# Reading a nanobody interface, one mutation at a time

Our target is an importin N-terminal domain-containing protein from the Pezizomycotina fungi, possibly just one domain of it. The site we are looking at combines the start of its chain with nearby helices and a connecting loop.

Here is the target: MAANDIEITSINEVEQLVKRLYLPGTPWEIAGIQETLQRLQRSPDGWQLADTLLSRDDDKVRFFGALTFTVKLNSDW

And here is our starting binder, a nanobody: DVQLQASGGGSVQAGGSLRLSCVASQNISRLFSLGWYRQVPGSQRERVALILLGRIEYAGSVEGRFTISRDNAKNSIYLQMNNLKPEDSAVYYCRAAHDDDYWGQGTQVTVSS

A model of the two together, with the target as the first chain:
């Protein structure tokens, strides 16, 4: 529930949500985080998000950056 | 680190307009989010307007009256405030965020009835 209502306004907050996906949580919590992150991926500047995440020092965050490129390729092509 | 300088505040009568400006010390085109917040003494800062990855969002209380915009060539963010109400009186802060939050020093807006 709280993750569905979180306003994400910084890269560090995005990283925290990505890392949260790898921790135990209720189905609602996980779905809310995924929905929030997907909304960011679909944003007009989602390519910038992907590029930024690929440069971060965390493997999970970089992987999410790579996934974001895939999302944008499928949606924008 | 991004340094932000806010300006354009002042006193106006209800129904009036003001344009706030915020100049950044570096290129804003690749920043994750840009926004304007306001604070009345004794309350938390509240979001007024936000540009997030190319999406623009407004607080319900200002939608239709305020317009956020940016000029990447001037490294500037603007808030056009029309049809101002006494309830809009506050210190207005511009914000830029990427890794961390960067805040302007604030500019006072006072709307008298």
């Amino acid at each position: 529930m709280a993750a569905n209502d979180i306003e994400i306004t910084s890269i560090n907050e995005v990283e925290q949500l990505v890392k949260r996906l790898y921790l135990p949580g209720t189905p609602w919590e996980i779905a809310g985080i995924q929905e929030t992150l997907q909304r960011l991926q679909r944003s007009p500047d989602g390519w910038q998000l992907a590029d930024t995440l690929l440069s971060r020092d965390d493997d999970k965050v970089r992987f999410f950056g790579a996934l974001t490129f895939t999302v944008k390729l499928n949606s924008d092509w | 680190d991004v340094q932000l300088q806010a300006s354009g505040g002042g006193s106006v009568q209800a129904g009036g307009s003001l344009r706030l400006s915020c100049v950044a010390s570096q290129n804003i085109s690749r920043l994750f989010s840009l926004g304007w917040y306001r604070q009345v003494p004794g309350s938390q800062r509240e979001r007024v307007a936000l540009i997030l990855l190319g999406r623009i969002e407004y607080a319900g209380s200002v939608e239709g009256r305020f317009t956020i915009s940016r000029d990447n060539a001037k490294n500037s963010i603007y808030l056009q405030m029309n049809n101002l109400k006494p309830e809009d009186s506050a210190v207005y802060y511009c914000r830029a965020a990427h890794d961390d939050d960067y805040w302007g020093q604030g500019t006072q807006v006072t709307v008298s009835s």

Numbering runs sequentially along each chain, with no antibody scheme. Keep two parts of the target in mind. In one, a loop carrying Glu7 to Ser10 enters a helix at Ile11 and Asn12. In the other, Ser43, Pro44 and Asp45 link a helix bearing Arg39 and Leu40 to one bearing Gln48 and Leu49.

All structures here are generated by a model, and all effects on binding are computed from them rather than measured. Each trial makes one mutation in the parent, our best binder so far.

## Trial 1: Aspartate in place of Phe32

We begin in the binder's CDR1, where Phe32 rests against the target's Ile8, Thr9, Ser10, Ile11 and Val14. For the aspartate variant, predicted binding deteriorates sharply. No reliable pose emerges, probably because a small, charged side chain is costly to bury on this largely nonpolar patch. We keep phenylalanine.

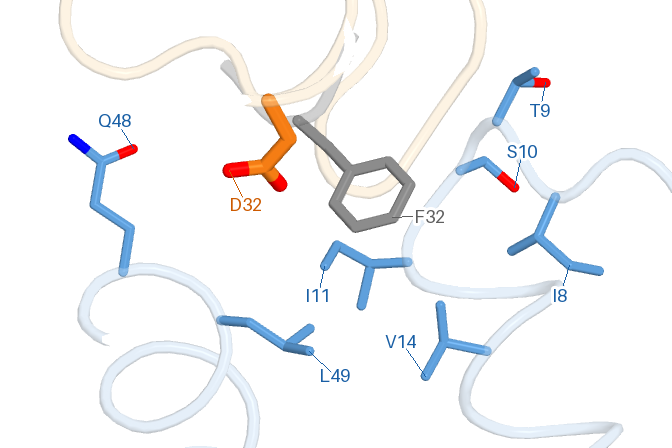
Aspartate (orange) in place of Phe32 (gray), laid onto the parent's pose, with target residues including Ile8, Ile11 and Val14 in blue. Dashes in these pictures mark polar contacts in a single prediction; the discussion ignores those that don't recur across predictions.

## Trial 2: Methionine in place of Asp101

The binder's Asp101, in CDR3, has no consistent contact with the target. Note that methionine is expected to leave the complex essentially unchanged. It only grazes target Thr9 and Glu13, which suggests a peripheral position. The parent stays.

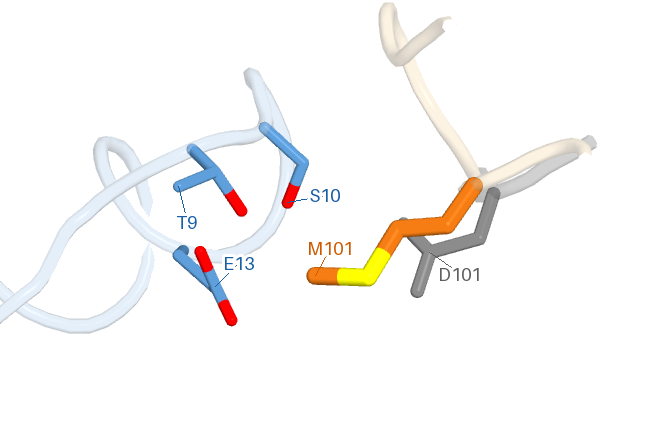
Methionine in place of Asp101, with target Thr9, Ser10 and Glu13.

## Trial 3: Proline in place of Leu53

In CDR2, Leu53 nestles against target Leu40, Ser43, Asp45 and Leu49, and shares a backbone-to-backbone hydrogen bond with Asp45. With proline in place, the binder is predicted to underperform the parent, and its placement is uncertain. Proline has no amide hydrogen and restricts the backbone, so it may disturb both bonding and packing. Leucine stays.

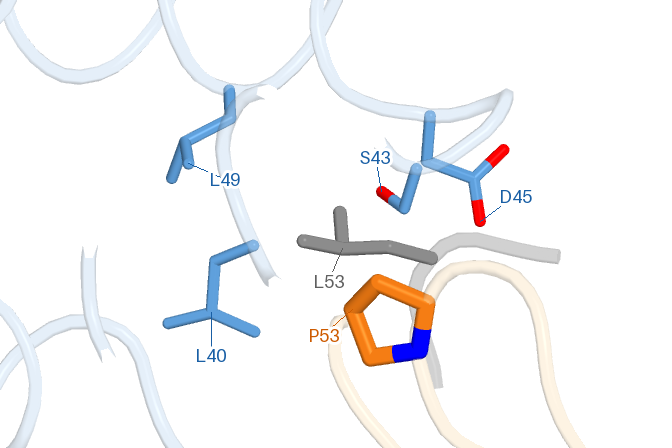
Proline in place of Leu53, with target Leu40, Ser43, Asp45 and Leu49.

## Trial 4: Glutamate in place of Arg55

Arg55, also in CDR2, lies against the target's Arg39, putting two positive charges together. Once the change to glutamate is made, the modelled interaction is preserved much as in the parent. Glutamate only brushes target Arg39, Ser43 and Pro44, while binder Arg70 gains a salt bridge to target Asp45. Removing the repulsion is apparently not enough, and we keep arginine.

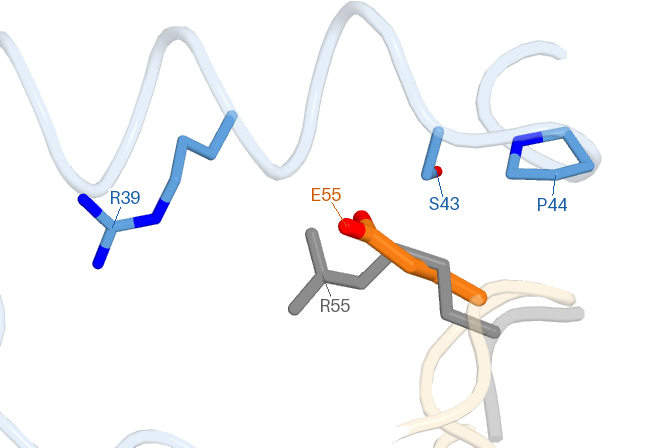
Glutamate in place of Arg55, with target Arg39, Ser43 and Pro44.

## Trial 5: Arginine in place of Gly54

Next door in CDR2, Gly54 hydrogen-bonds through its backbone to target Asp45. For the arginine variant, binding probably deteriorates a great deal. You might expect arginine to pair with that aspartate, but no convincing pose appears. Perhaps the loop has no room for a side chain here. Glycine remains.

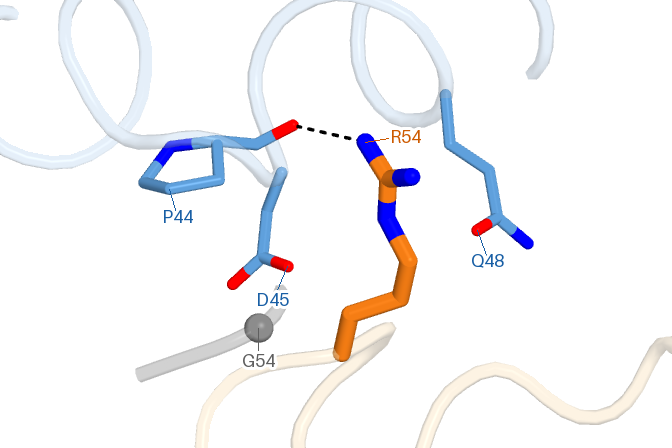
Arginine in place of Gly54, with target Pro44, Asp45 and Gln48.

## Trial 6: Leucine in place of Gly54

Now the same glycine, with its bond to target Asp45, gives way to an uncharged residue. Leucine is expected to weaken the complex severely. The binder again finds no dependable position, suggesting that size or backbone shape matters more than charge. The parent stands.

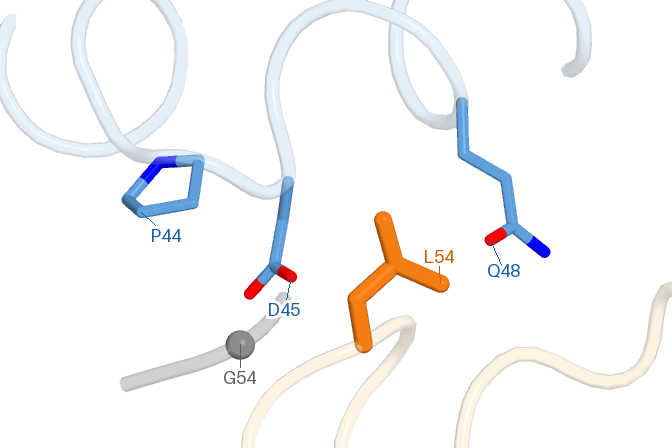
Leucine in place of Gly54, with target Pro44, Asp45 and Gln48.

## Trial 7: Leucine in place of Arg95

At the base of CDR3, Arg95 hydrogen-bonds to target Thr9. With leucine in place, the binder is predicted to outperform the parent. Leu95 and binder Ala97 now both press against Thr9. Elsewhere, binder Phe32 reaches target Leu49, and framework Arg47 hydrogen-bonds to the backbone of target Ile8.

Threonine has a methyl group as well as a hydroxyl, so a compact nonpolar neighbour may suit it better than a long, charged one. We carry Leu95 forward.

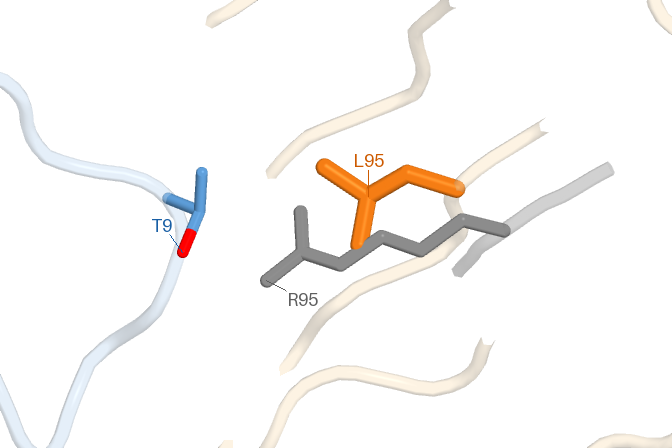
Leucine in place of Arg95, with target Thr9.

## Trial 8: Leucine in place of Arg55

In this new parent, Arg55 only skims target Arg39, Ser43 and Pro44. Once leucine is introduced, the computed interaction is roughly preserved. Leucine settles against Ser43 and Pro44, and binder Glu57 forms a salt bridge with target Arg39, but binder Leu53 trades its packing against Ser43 for a hydrogen bond. These changes may offset one another. The mutation is not kept.

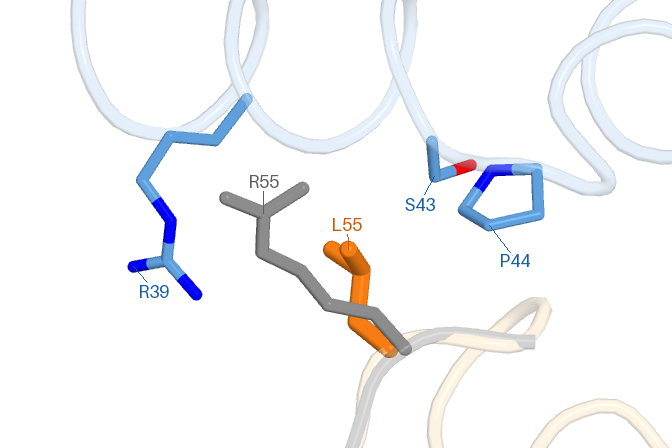
Leucine in place of Arg55, with target Arg39, Ser43 and Pro44.

## Trial 9: Isoleucine in place of Phe32

Back in CDR1, Phe32 now covers target Ile8 through Ile11, plus Val14 and Leu49. For the isoleucine variant, binding probably improves. Isoleucine contacts just Ser10 and Ile11, while binder Leu50 comes against target Thr9. This smaller footprint does not itself explain the gain, though a compact hydrophobic side chain may let its neighbours fit better. Ile32 joins Leu95 in the parent.

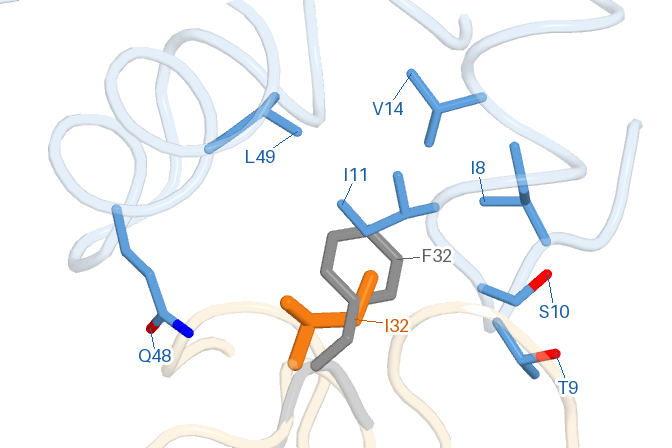
Isoleucine in place of Phe32, with target Ile8 through Ile11, Val14 and Leu49.

## Trial 10: Arginine in place of Leu95

The binder's Leu95 leans on target Thr9, and this mutation restores the original residue. Note that arginine is expected to weaken the complex greatly. There is no trustworthy pose, although arginine had one alongside binder Phe32. The fit around Ile32 may therefore depend on leucine here, and we retain it.

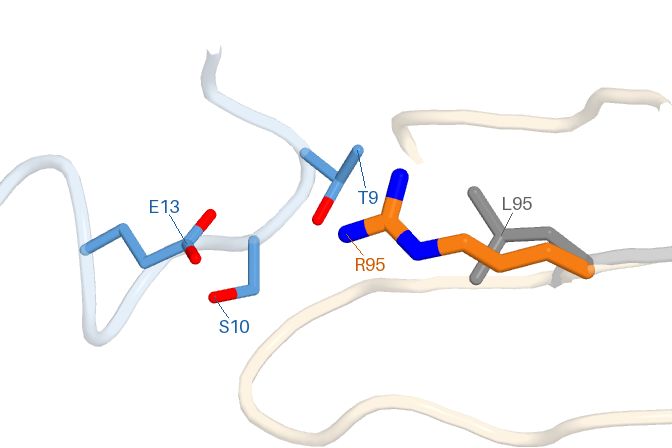
Arginine in place of Leu95, laid onto the parent's pose, with target Thr9, Ser10 and Glu13.

## Trial 11: Asparagine in place of Asp99

Asp99, in CDR3, makes backbone hydrogen bonds with target Asn12 and a salt bridge with target Arg56. With asparagine in place, the binder is predicted to underperform the parent by a wide margin. The pose shifts, asparagine finds no lasting contact, and binder Arg47 loses its bond to target Ile8. Because the two side chains are so alike in size, the missing charge is the likely cause. Aspartate stays.

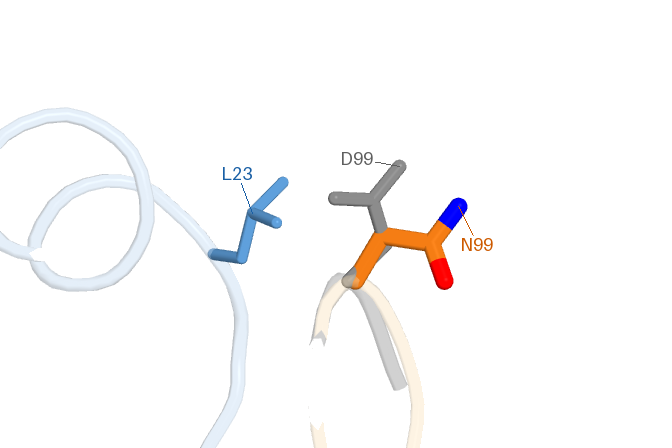
Asparagine in place of Asp99, with the parent laid onto the new pose and target Leu23 shown.

## Trial 12: Glycine in place of Asp99

Take the same aspartate, linked to target Asn12 and Arg56, and remove its side chain. Once this mutation is made, the predicted interaction is badly undermined, with no clear pose. Glycine cannot form the salt bridge and may also loosen the backbone facing Asn12. We keep the parent.

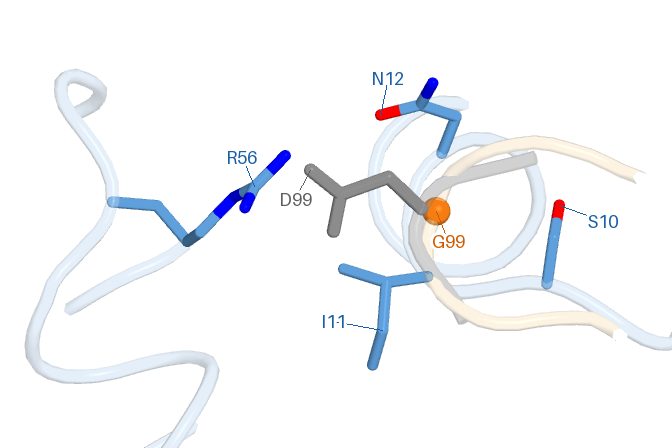
Glycine in place of Asp99, laid onto the parent's pose, with target Ile11, Asn12 and Arg56.

## Trial 13: Phenylalanine in place of Gly54

The binder's Gly54 still bonds through its backbone to target Asp45. For the phenylalanine variant, predicted binding deteriorates steeply. The model cannot place the binder reliably, plausibly because the ring crowds the target loop or distorts CDR2. Glycine is retained.

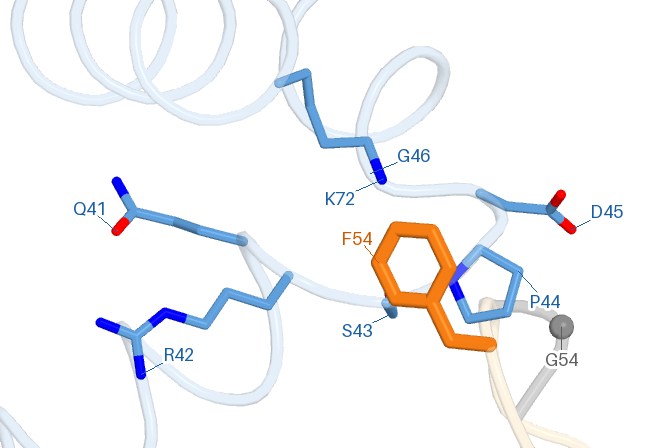
Phenylalanine in place of Gly54, laid onto the parent's pose, with target Gln41 through Gly46 and Lys72.

## Trial 14: Leucine in place of Arg55

We have met this mutation before, but the parent now carries Ile32, and its Arg55 merely grazes target Pro44. Here leucine is expected to strengthen the complex. It lies against target Arg39, Ser43 and Pro44. Binder Leu52 reaches target Met1 and Ile8, and binder Arg47 bonds to target Thr9, although some packing around target Thr9 and Ile11 is lost.

Only position 32 distinguishes this parent from that of trial 8, so Ile32 may seat the binder in a way that leucine can exploit. We carry Leu55 forward.

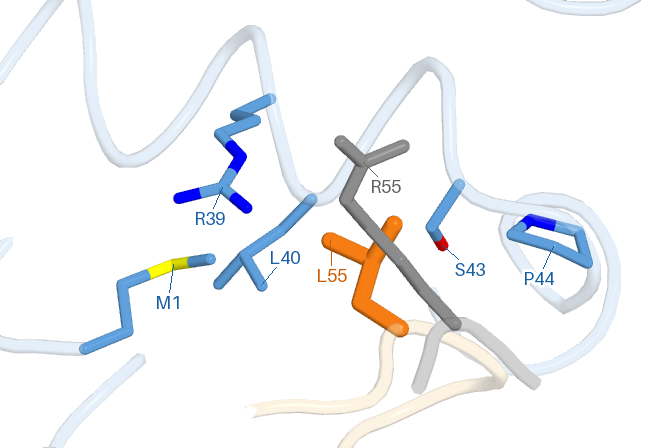
Leucine in place of Arg55, with target Met1, Arg39, Ser43 and Pro44.

## Trial 15: Glutamine in place of Leu53

The binder's Leu53 touches target Leu40, Asp45 and Leu49, while its backbone bonds to Ser43 and Asp45. With glutamine in place, the binder is predicted to fall far short of the parent. No firm pose results. Glutamine could still make those backbone bonds, so the likely problem is a polar amide between two target leucines. Leucine remains.

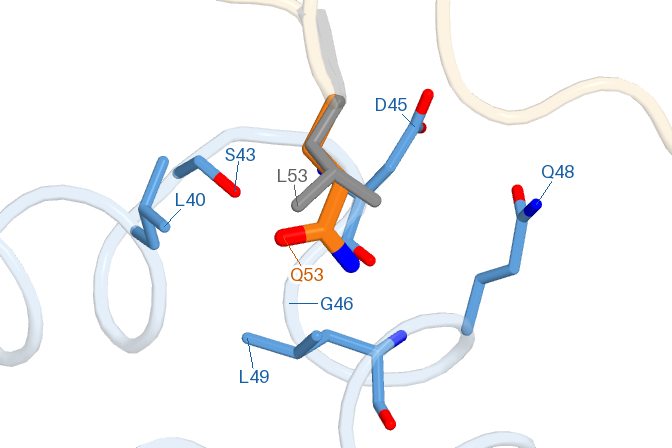
Glutamine in place of Leu53, laid onto the parent's pose, with target Leu40, Asp45 and Leu49.

## Trial 16: Tryptophan in place of Leu55

The binder's Leu55 sits on target Arg39, Ser43 and Pro44. Once tryptophan goes in, the modelled interaction is severely undermined. The ring still meets Ser43 and Pro44, but the pose moves: binder Arg47 loses its bonds to target Ile8 and Thr9, and binder Leu52 leaves target Met1. Extra bulk seems to pry other contacts apart, and we keep leucine.

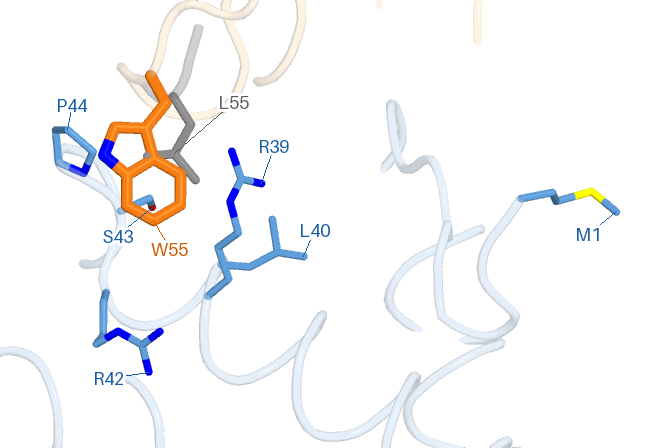
Tryptophan in place of Leu55, with target Met1, Arg39, Ser43 and Pro44.

## Trial 17: Valine in place of Gly54

This time a short, branched residue replaces the CDR2 glycine that bonds to target Asp45. For the valine variant, binding probably deteriorates drastically. As with arginine, leucine and phenylalanine, the pose is unresolved. The loop may need glycine's small size, its unusual backbone angles, or both. The parent is unchanged.

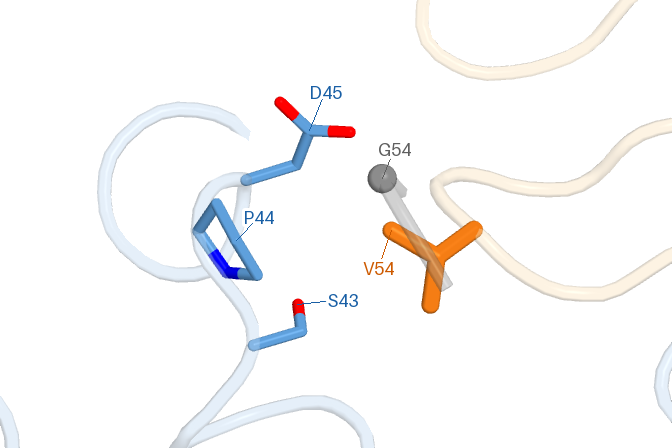
Valine in place of Gly54, with target Ser43, Pro44 and Asp45.

## Trial 18: Arginine in place of Ser33

Ser33, in CDR1, hydrogen-bonds to the backbone of target Thr9. Note that arginine is expected to weaken the complex dramatically. No credible pose is found. Serine bonds at close range, and arginine is probably too long for that space. Serine stays.

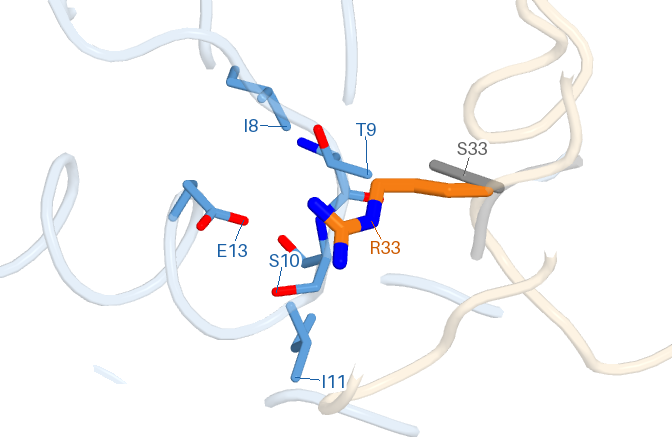
Arginine in place of Ser33, laid onto the parent's pose, with target Ile8 through Ile11 and Glu13.

## Trial 19: Tryptophan in place of Ile32

In the current parent, Ile32 rests on target Ile11 alone. With tryptophan in place, the binder is predicted to underperform the parent heavily. The ring spreads across target Ser10, Ile11, Val14, Gln48, Leu49 and Thr52. Meanwhile, binder Arg47 loses its salt bridge to target Glu7 and its bond to Thr9, and binder Leu52 loses target Met1. Broader local contact apparently comes at the expense of the overall fit. We keep isoleucine.

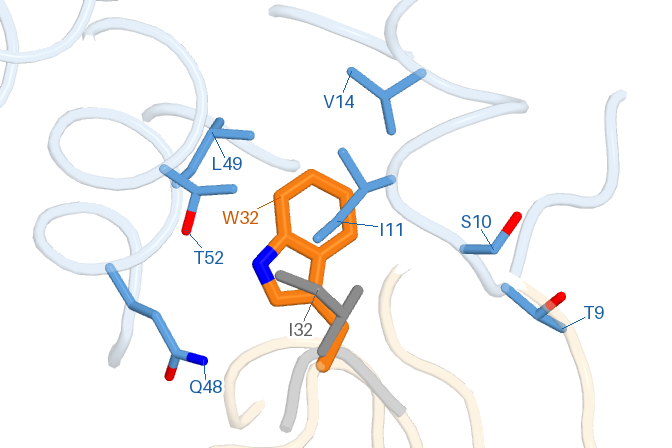
Tryptophan in place of Ile32, with target Ser10, Ile11, Val14, Gln48, Leu49 and Thr52.

## What this target wants from a binder

Our best design has isoleucine in place of Phe32, leucine in place of Arg55 and leucine in place of Arg95. It is predicted to bind far better than the starting nanobody, and its interface is modelled with confidence.

Here is its sequence: DVQLQASGGGSVQAGGSLRLSCVASQNISRLISLGWYRQVPGSQRERVALILLGLIEYAGSVEGRFTISRDNAKNSIYLQMNNLKPEDSAVYYCLAAHDDDYWGQGTQVTVSS

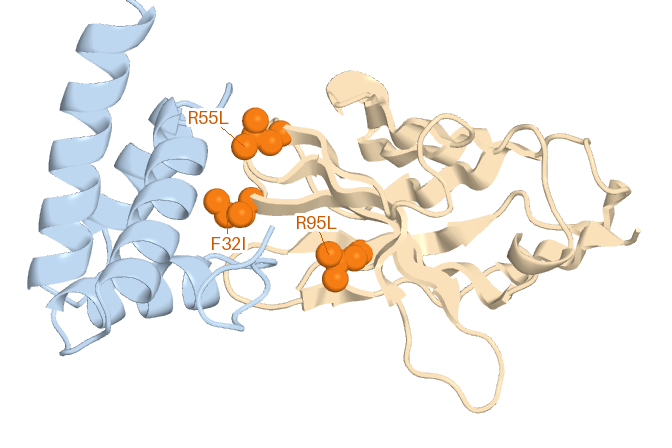
The whole final complex, with the target pale blue, the binder pale orange and the side chains that differ from the start as orange spheres.

So what do the predictions favor? Around target Thr9 and Ile11, they favor medium-sized aliphatic side chains, namely the binder's Leu95 and Ile32. Polar contacts surround that packing. The binder's small Ser33 bonds to the backbone of Thr9, and framework Arg47 pairs with target Glu7, although that arginine is never itself mutated. Binder position 99 appears to need a negative charge facing target Arg56, whereas position 101 tolerates methionine.

Around the target loop from Ser43 to Asp45, the predictions favor leucine, glycine and leucine at binder positions 53 to 55. Leu53 supplies hydrophobic contact and backbone bonds, Gly54 seems to allow a close approach, and Leu55 covers target Pro44, with a benefit seen only once Ile32 is present.

They argue against replacing the binder's Gly54, putting proline or a polar residue at 53, removing the charge at 99, or placing aspartate at 32 or arginine at 33 or 95. They also disfavor tryptophan at 32 and 55. On this target, the predictions favor a side chain that fits its own spot while leaving the rest of the interface in place.